The target is a bacterial addiction module toxin of the HicA family.

Target sequence: MPNIPIVRAEKLVKVLKKNGFIHFRSKGSHQIFVNKAKKITVSVPVHKGRDLGKGITLAILKDAEISLDKFLKDI

Starting nanobody, numbered sequentially along the chain: EVQLQESGGGLVQAGGSLRLSCAASGRTSGLLAMGWFRQAPGKEREFVAEILLRYGTTYYADSVKGRFTISRDNAKNTVYLQMNSLKPEDTAVYYCAAYEYYYDSYRYWGQGTQVTVSS

A model of the two together, with the target as the first chain:
């Protein structure tokens, strides 16, 4: 597993927005983001006061087609 | 473009069930969501259910929650609406619709299928 910082969902959402994603829908604790140009949809579990697991963070970045280098630059 | 074909409508007694199908064809790779809307005589078209194609996340109008289930089969580009515990108030023309990433709207619509629930 790549060595990345542990982040809150809000930080990951900020990175998604820097990479062309916009909020689309919410259901329960999940916020759905879309990138219209890339035709990509990602779902982010948002739990106030809790960090995202590294595995979930990496999976969302992969689905969003955001490189680890870009993620580290944008956080 | 995208073409939508509904099927499965008909006449059913109150308390009965129907399953509607909607087959999507054409350039379906640009679709974000598919959904069902309905229009009763003399009323405006209203939202019934939506499914997001990536995660299968579903949304329902309050009037149908617990009775209707939207689902899909990715292999066939087909969505379904299982309608249980039908009421006379569910009588309407049901339309399949598709939401496209680029246009940020339900851009494609089927011709509709009639559902009639008798008491």
């Amino acid at each position: 597993m790549p060595n990345i910082p542990i982040v809150r969902a809000e930080k990951l959402v900020k990175v998604l927005k820097k990479n062309g994603f916009i909020h689309f829908r919410s259901k329960g604790s999940h916020q759905i983001f879309v990138n219209k140009a890339k035709k990509i949809t990602v779902s982010v579990p948002v739990h106030k006061g809790r960090d995202l697991g590294k595995g979930i963070t990496l999976a969302i970045l992969k689905d969003a087609e955001i490189s680890l280098d870009k993620f580290l630059k944008d956080i | 473009e995208v073409q939508l074909q509904e099927s499965g409508g008909g006449l059913v007694q109150a308390g009965g069930s129907l399953r509607l199908s909607c087959a999507a064809s054409g350039r379906t790779s640009g679709l974000l969501a598919m959904g069902w809307f309905r229009q009763a005589p003399g009323k405006e078209r209203e939202f019934v259910a939506e499914i997001l194609l990536r995660y299968g996340t579903t949304y329902y109008a309050d009037s149908v929650k617990g009775r209707f289930t939207i689902s899909r089969d990715n292999a066939k580009n087909t969505v379904y609406l299982q309608m249980n515990s039908l009421k006379p108030e569910d009588t309407a023309v049901y339309y399949c619709a598709a939401y496209e990433y680029y246009y940020d709207s339900y851009r494609y619509w089927g011709q509709g299928t009639q559902v009639t629930v008798s008491s």

Nothing here is tested at the bench: all structures and all effects on binding come from computation.

## Candidate 1: L32A, L52M, R54L

The binder's L32, in CDR1, rests against the target's F24, V34 and T41. In CDR2, L52 meets target F24 and I32, while R54 lies on target T41 and forms a salt bridge with D63.

The calculation strongly disfavors this candidate, so the starting design remains the parent sequence. No reliable complex emerges. Shrinking a hydrophobic contact and deleting a charge pair could both hurt, but their effects cannot be separated.

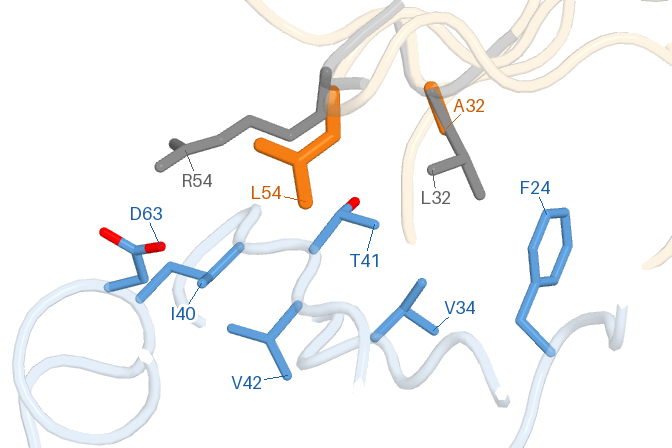
R54L and L32A laid onto the parent's pose near target F24, V34, T41 and D63, with old side chains gray, new ones orange and target residues blue. The close-ups each come from a single predicted structure, whose polar contacts are dashed; a bond that most other predictions lack is treated as absent in the text.

## Candidate 2: R54G, E100D

Glycine removes the side chain that reaches the target's T41 and D63. The binder's E100, in CDR3, has no stable contact with the target.

Predicted binding is greatly reduced, and both mutations are dropped. The binder's placement is uncertain. Losing the arginine contacts is the obvious suspect, although E100 might help shape its loop.

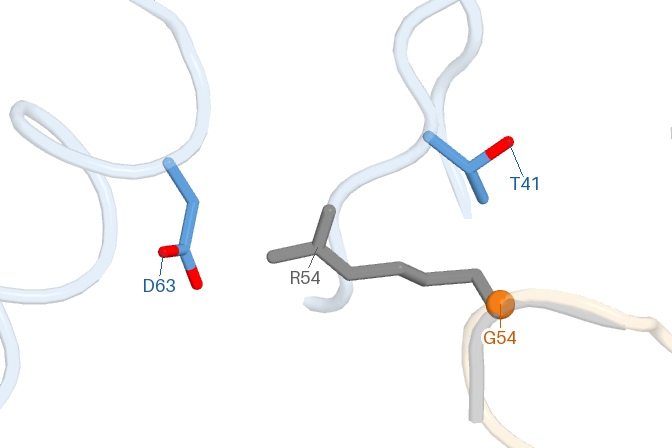
R54G overlaid on the parent's pose, beside target T41 and D63.

## Candidate 3: S29Y, R54Y

Tyrosines replace the binder's S29, which only grazes the target's K39, and R54, the partner of target T41 and D63.

This is a much poorer predicted binder and is set aside. The model finds no convincing arrangement. Tyrosine cannot supply arginine's positive charge, and a ring at position 29 may crowd the interface.

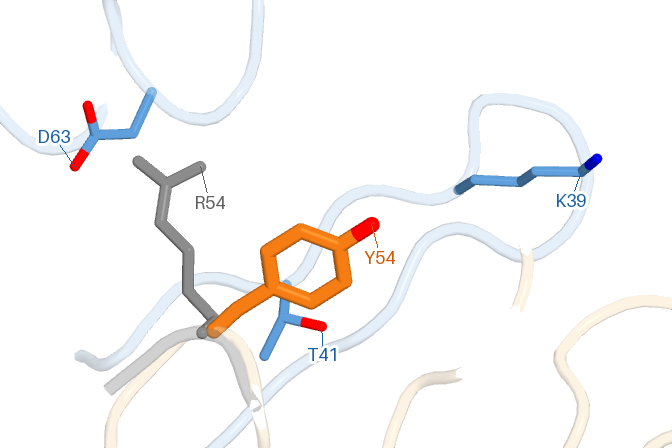
R54Y overlaid on the parent's pose, with target K39, T41 and D63.

## Candidate 4: L52F, Y101T, D104Y

The binder's L52 contacts the target's F24 and I32. In CDR3, Y101 spreads across target V34, K39 and I40 and hydrogen bonds to T41, while D104 pairs with target K36.

The combination is predicted to weaken binding sharply, and the parent sequence stands. No trustworthy pose is available. Threonine probably cannot span tyrosine's footprint, but the lost negative charge and extra bulk at 52 may also matter.

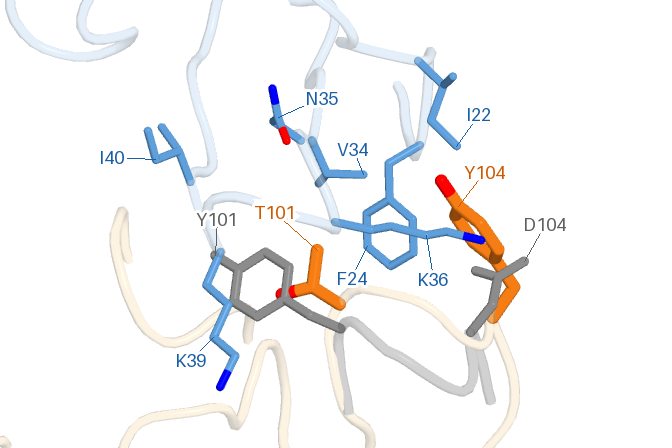
D104Y and Y101T on the parent's pose, near target V34, K36, K39 and I40.

## Candidate 5: L32Y, E50Y, R54Q

The binder's L32 sits against the target's F24, V34 and T41. E50, in CDR2, forms a salt bridge with target R25, as R54 does with target D63.

The candidate is far inferior by the score and is discarded. Its docking is unresolved. Neutral replacements rule out both salt bridges, a plausible cost even if the larger ring fits at 32.

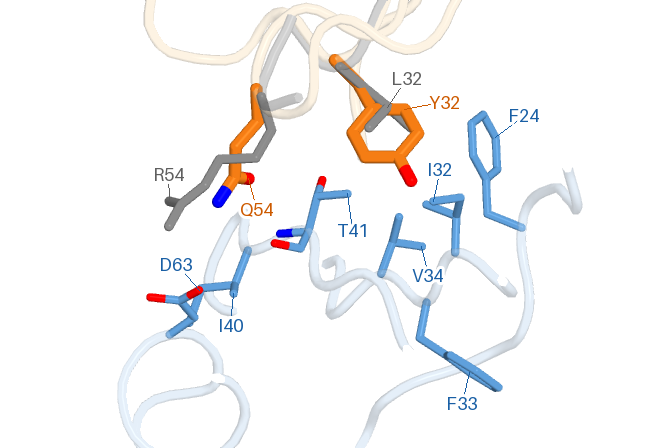
L32Y and R54Q on the parent's pose, among target F24, V34, T41 and D63.

## Candidate 6: R54K, Y55F, T58D

All three mutations lie in CDR2. R54 contacts the target's T41 and D63. Y55 covers target T41, V42 and S43 and hydrogen bonds to the backbone of T41 and S43. T58 makes two hydrogen bonds to target K27, one involving backbone.

Predicted binding is improved, and this becomes the parent sequence. K54 gives up the D63 salt bridge but stays against T41 and bonds to its backbone. F55 covers the same residues without tyrosine's hydrogen bonds. D58 keeps the backbone bond and adds a salt bridge to K27. The new polar contacts may outweigh those lost, though no single mutation can take the credit.

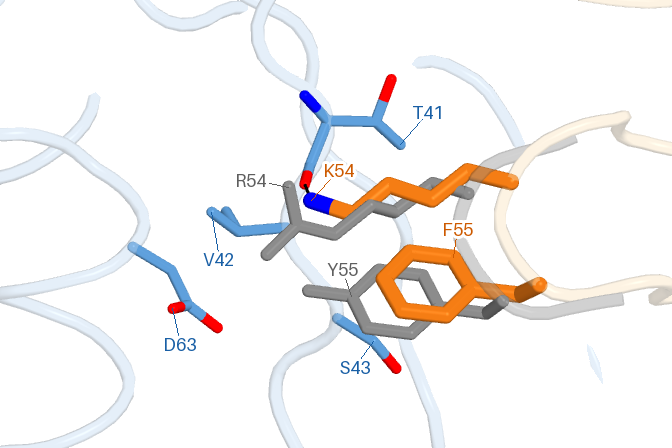
Y55F and R54K beside target T41, V42, S43 and D63.

## Candidate 7: D58F, Y99L

The binder's D58 holds the target's K27 through a salt bridge and a backbone hydrogen bond. Y99, in CDR3, leans on target F24.

The calculation disfavors the pair, and neither is kept. F58 retains only the backbone bond, L99 still meets F24, and the binder's K54 loses its bond to the target T41 backbone. These polar losses may contribute, and leucine may suit F24 less well than an aromatic ring does.

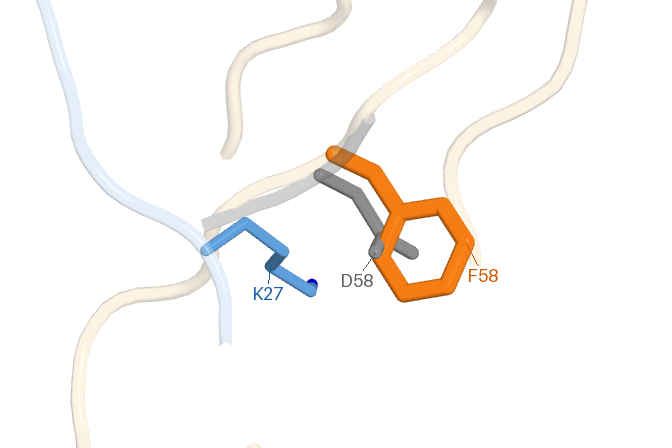
D58F next to target K27.

## Candidate 8: D58T, E100D, Y102L

Position 58 returns to threonine, replacing the acid that pairs with the target's K27. In CDR3, E100 has no lasting target contact and Y102 just brushes target K36.

The result is a poorer predicted binder, leaving the parent sequence in place. T58 preserves the backbone bond to K27, while neither D100 nor L102 steadily touches the target. The missing salt bridge is the clearest difference, but the contacts cannot reveal effects within CDR3 itself.

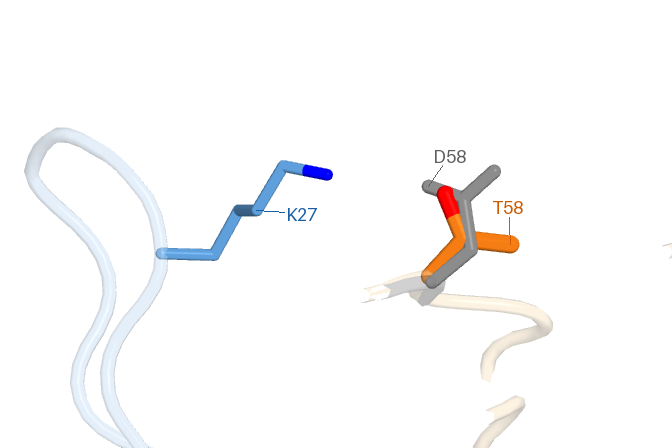
D58T next to target K27.

## Candidate 9: Y101T, Y102F

The binder's Y101 lies across the target's V34, K39 and I40 and hydrogen bonds to T41. Its neighbor Y102 only skims target K36.

Predicted binding falls steeply, and the mutations are abandoned. The model cannot settle on a complex. Since Y102F removes just a hydroxyl from a marginal contact, losing the ring at 101 is the likelier cause.

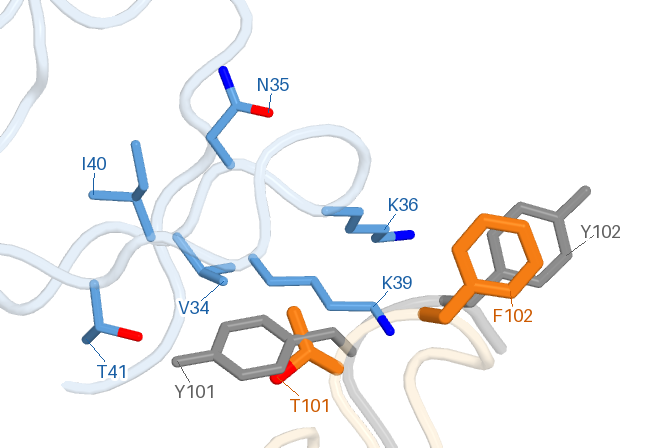
Y101T and Y102F near target V34, K36, K39, I40 and T41.

## Candidate 10: T57W, Y101V, D104S

The binder's T57, in CDR2, touches the target's K27. Y101 contacts target V34, K39, I40 and T41, and D104 lies against target K36 in a salt bridge.

This set is heavily disfavored by the calculation and is not carried forward. W57 reaches target H30 and I32 as well as K27. V101 touches V34, K36 and K39 but loses I40 and the T41 hydrogen bond, and S104 offers K36 only a hydrogen bond. The binder's F55 gains contact with target I32, while its Y59 trades contact with target R25 for a bond to the S26 backbone. The additions around CDR2 apparently cannot repay the losses in CDR3.

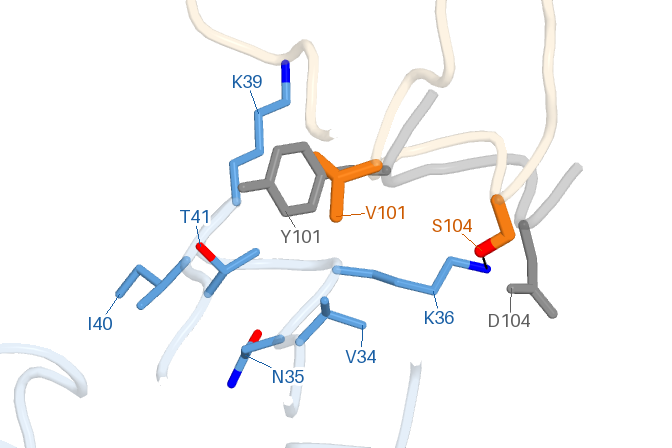
Y101V and D104S near target V34, K36, K39, I40 and T41.

## Candidate 11: L52G, D58E, Y99R

The binder's L52 and Y99 both contact the target's F24, with L52 also meeting I32. D58 pairs with target K27.

These mutations are predicted to weaken binding greatly, so the parent sequence is retained. No dependable pose results. Glycine and a charged arginine probably leave F24 with little hydrophobic cover.

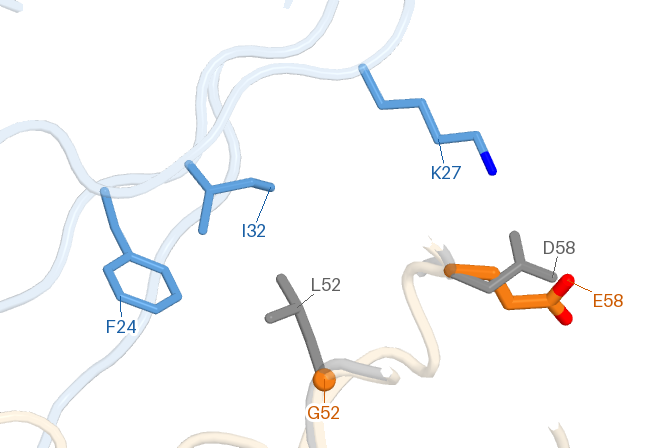
L52G and D58E on the parent's pose, with target F24, K27 and I32.

## Candidate 12: E50W, Y99Q, Y101Q

The binder's E50 pairs with the target's R25. Y99 meets target F24, and Y101 spans target V34, K39, I40 and T41.

By the score, this candidate is much inferior, and it goes no further. Its orientation on the target is undetermined. Flexible, polar glutamines are probably weak substitutes for two flat rings, and tryptophan cannot balance the charge of R25.

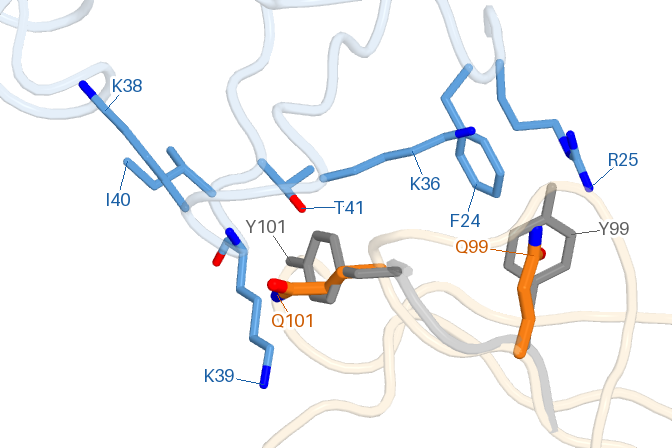
Y101Q and Y99Q on the parent's pose, near target F24, K39, I40 and T41.

## Candidate 13: T57R, D58E

Both binder positions face the target's K27: T57 lies against it, and D58 supplies a salt bridge and a backbone bond.

Predicted binding is markedly reduced, and neither mutation is adopted. The modelled complex is unreliable. Arginine may repel the nearby lysine, and glutamate's extra length may misplace its charge.

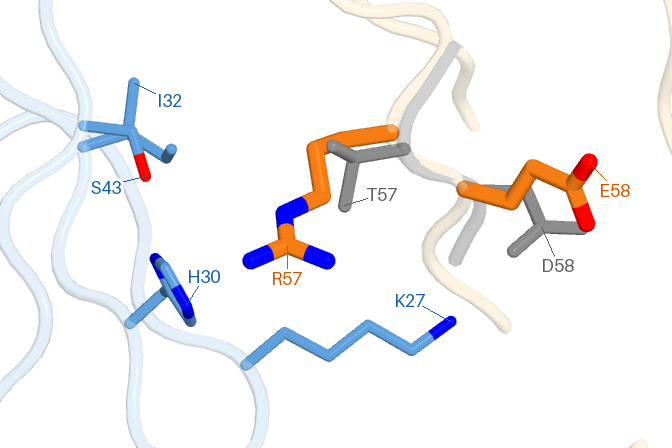
T57R and D58E with target K27, H30, I32 and S43.

## Candidate 14: D58T, Y99W, Y102L

The binder's D58 pairs with the target's K27, Y99 rests on target F24, and Y102 makes a glancing contact with target K36.

The calculation favors this candidate, and all three mutations enter the parent sequence. T58 keeps the backbone bond to K27, W99 lies against F24, and L102 grazes K36. The binder's T57 gains contact with target I32, while K54 loses its bond to the target T41 backbone.

Candidate 8 shares D58T and Y102L, so the difference lies in adding Y99W, keeping E100, or both. Tryptophan's broader ring plausibly covers F24 better. The K27 salt bridge is evidently dispensable in this setting.

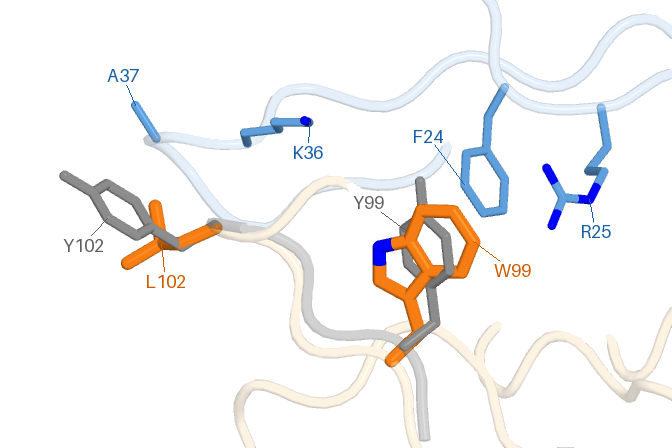
Y99W and Y102L near target F24, R25, K36 and A37.

## Candidate 15: T58I, L102M, D104H

The binder's T58 has a backbone hydrogen bond with the target's K27. In this parent sequence, L102 and D104 touch target K36 only lightly.

The variant is a far poorer predicted binder and is passed over. No credible pose is found, and such modest contacts do not readily explain why. Removing a negative charge near K36 may contribute.

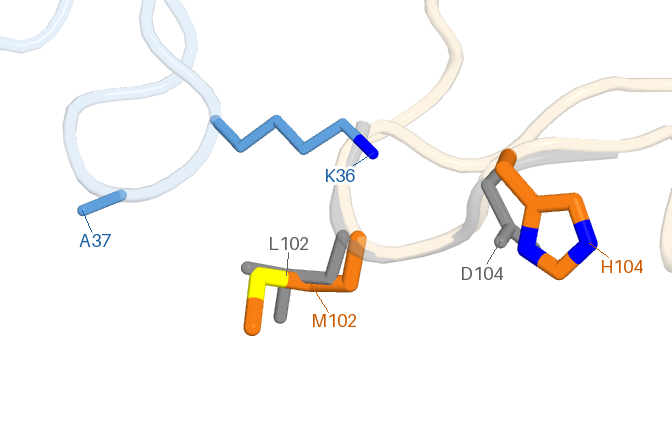
D104H and L102M on the parent's pose, beside target K36 and A37.

## Candidate 16: E50D, F55V

Two CDR2 side chains shrink. E50 forms the salt bridge with the target's R25, and F55 covers target T41, V42 and S43.

The pair is predicted to strengthen binding and yields the new parent sequence. D50 maintains the salt bridge, V55 touches only T41, and the binder's K54 gains a hydrogen bond to the target K39 backbone. Smaller side chains may let the loop settle more comfortably, though neither mutation is tested alone.

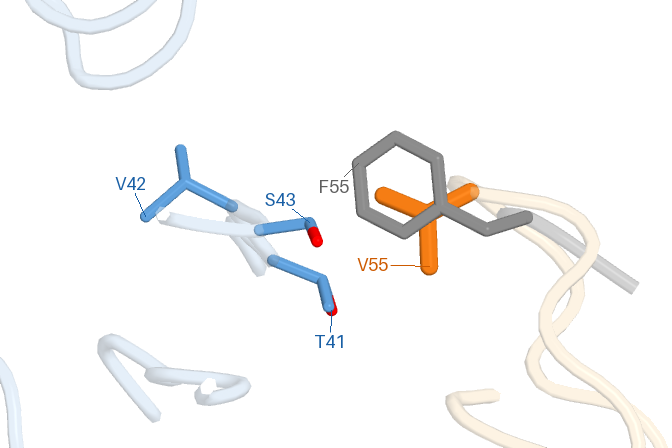
F55V beside target T41, V42 and S43.

## Candidate 17: G30L, Y101R

The binder's G30, in CDR1, sits at the fringe of the target's K39. Y101 now contacts target V34, K36, K39 and I40 and hydrogen bonds to T41.

Predicted binding drops substantially, so the parent sequence holds. The binder has no well-defined position. Arginine would bring positive charge between two target lysines, and leucine may not suit the loop shape that glycine allows.

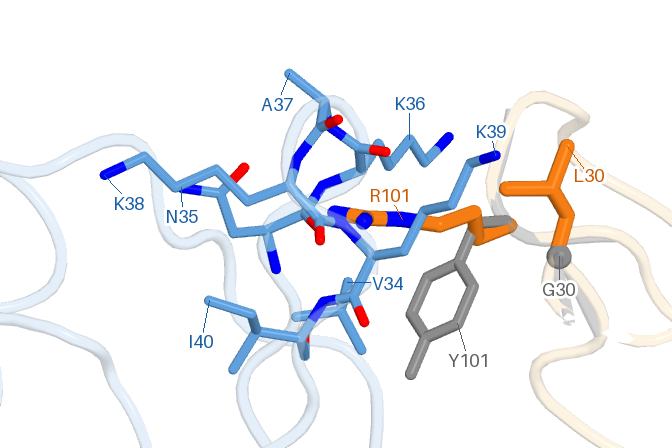
Y101R and G30L on the parent's pose, near target V34, K36, K39 and I40.

## Candidate 18: L52P, K54R, Y59G

Within CDR2, L52 meets the target's F24 and I32. K54 lies on target T41 and bonds to the K39 backbone, and Y59 rests against target R25 and K27.

The calculation strongly disfavors the trio, and it is rejected. No convincing complex forms. Arginine is accommodated at 54 in the starting design, so a proline distorting the loop and the loss of Y59's ring are likelier causes.

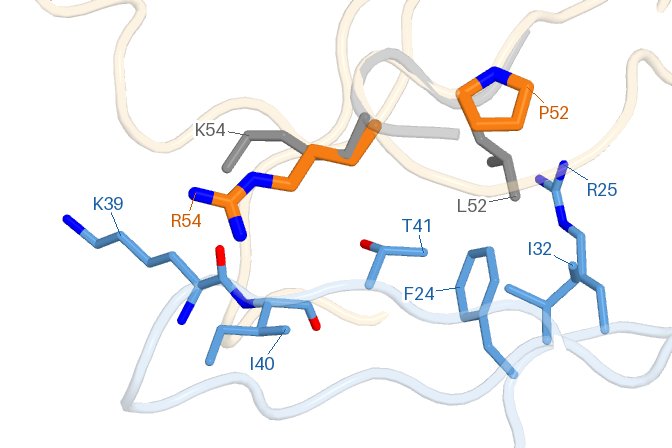
K54R and L52P on the parent's pose, near target F24, I32, K39 and T41.

## What this target wants

Candidate 16 is the best design overall, a far better predicted binder than the start, with a confidently modelled interface. It carries E50D, R54K, Y55V, Y99W and Y102L, with position 58 back at threonine.

Final sequence: EVQLQESGGGLVQAGGSLRLSCAASGRTSGLLAMGWFRQAPGKEREFVADILLKVGTTYYADSVKGRFTISRDNAKNTVYLQMNSLKPEDTAVYYCAAWEYLYDSYRYWGQGTQVTVSS

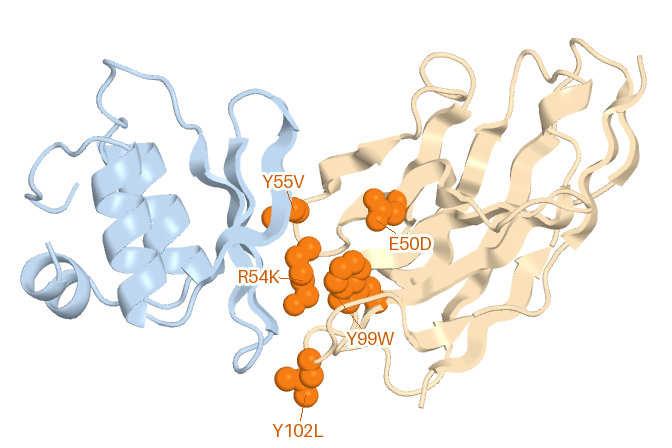
The whole final complex, with the target pale blue, the binder pale orange and side chains that differ from the start as orange spheres.

The predictions favor hydrophobic cover for the target's exposed strands: binder L32, L52 and W99 surround target F24, with the leucines also reaching V34 and I32. They favor tyrosine at binder position 101, spanning target V34, K36, K39 and I40 and hydrogen bonding to T41. Every candidate replacing L52 or Y101 fares far worse, although always alongside other mutations.

Around this core, the predictions favor acids at binder positions 50 and 104, opposite target R25 and K36, with L102 also against K36. Lysine at 54 and a compact valine at 55 suit target T41. Binder T57, T58 and Y59 flank target K27, where the backbone bond from 58 persists and a salt bridge is optional.

The calculations argue against stripping cover from target F24, removing the positive charge at binder position 54 or the acids at 50 and 104, and placing arginine beside the target's lysines. They also caution against adding bulk just to touch more of the target, since the best design comes from shortening two side chains.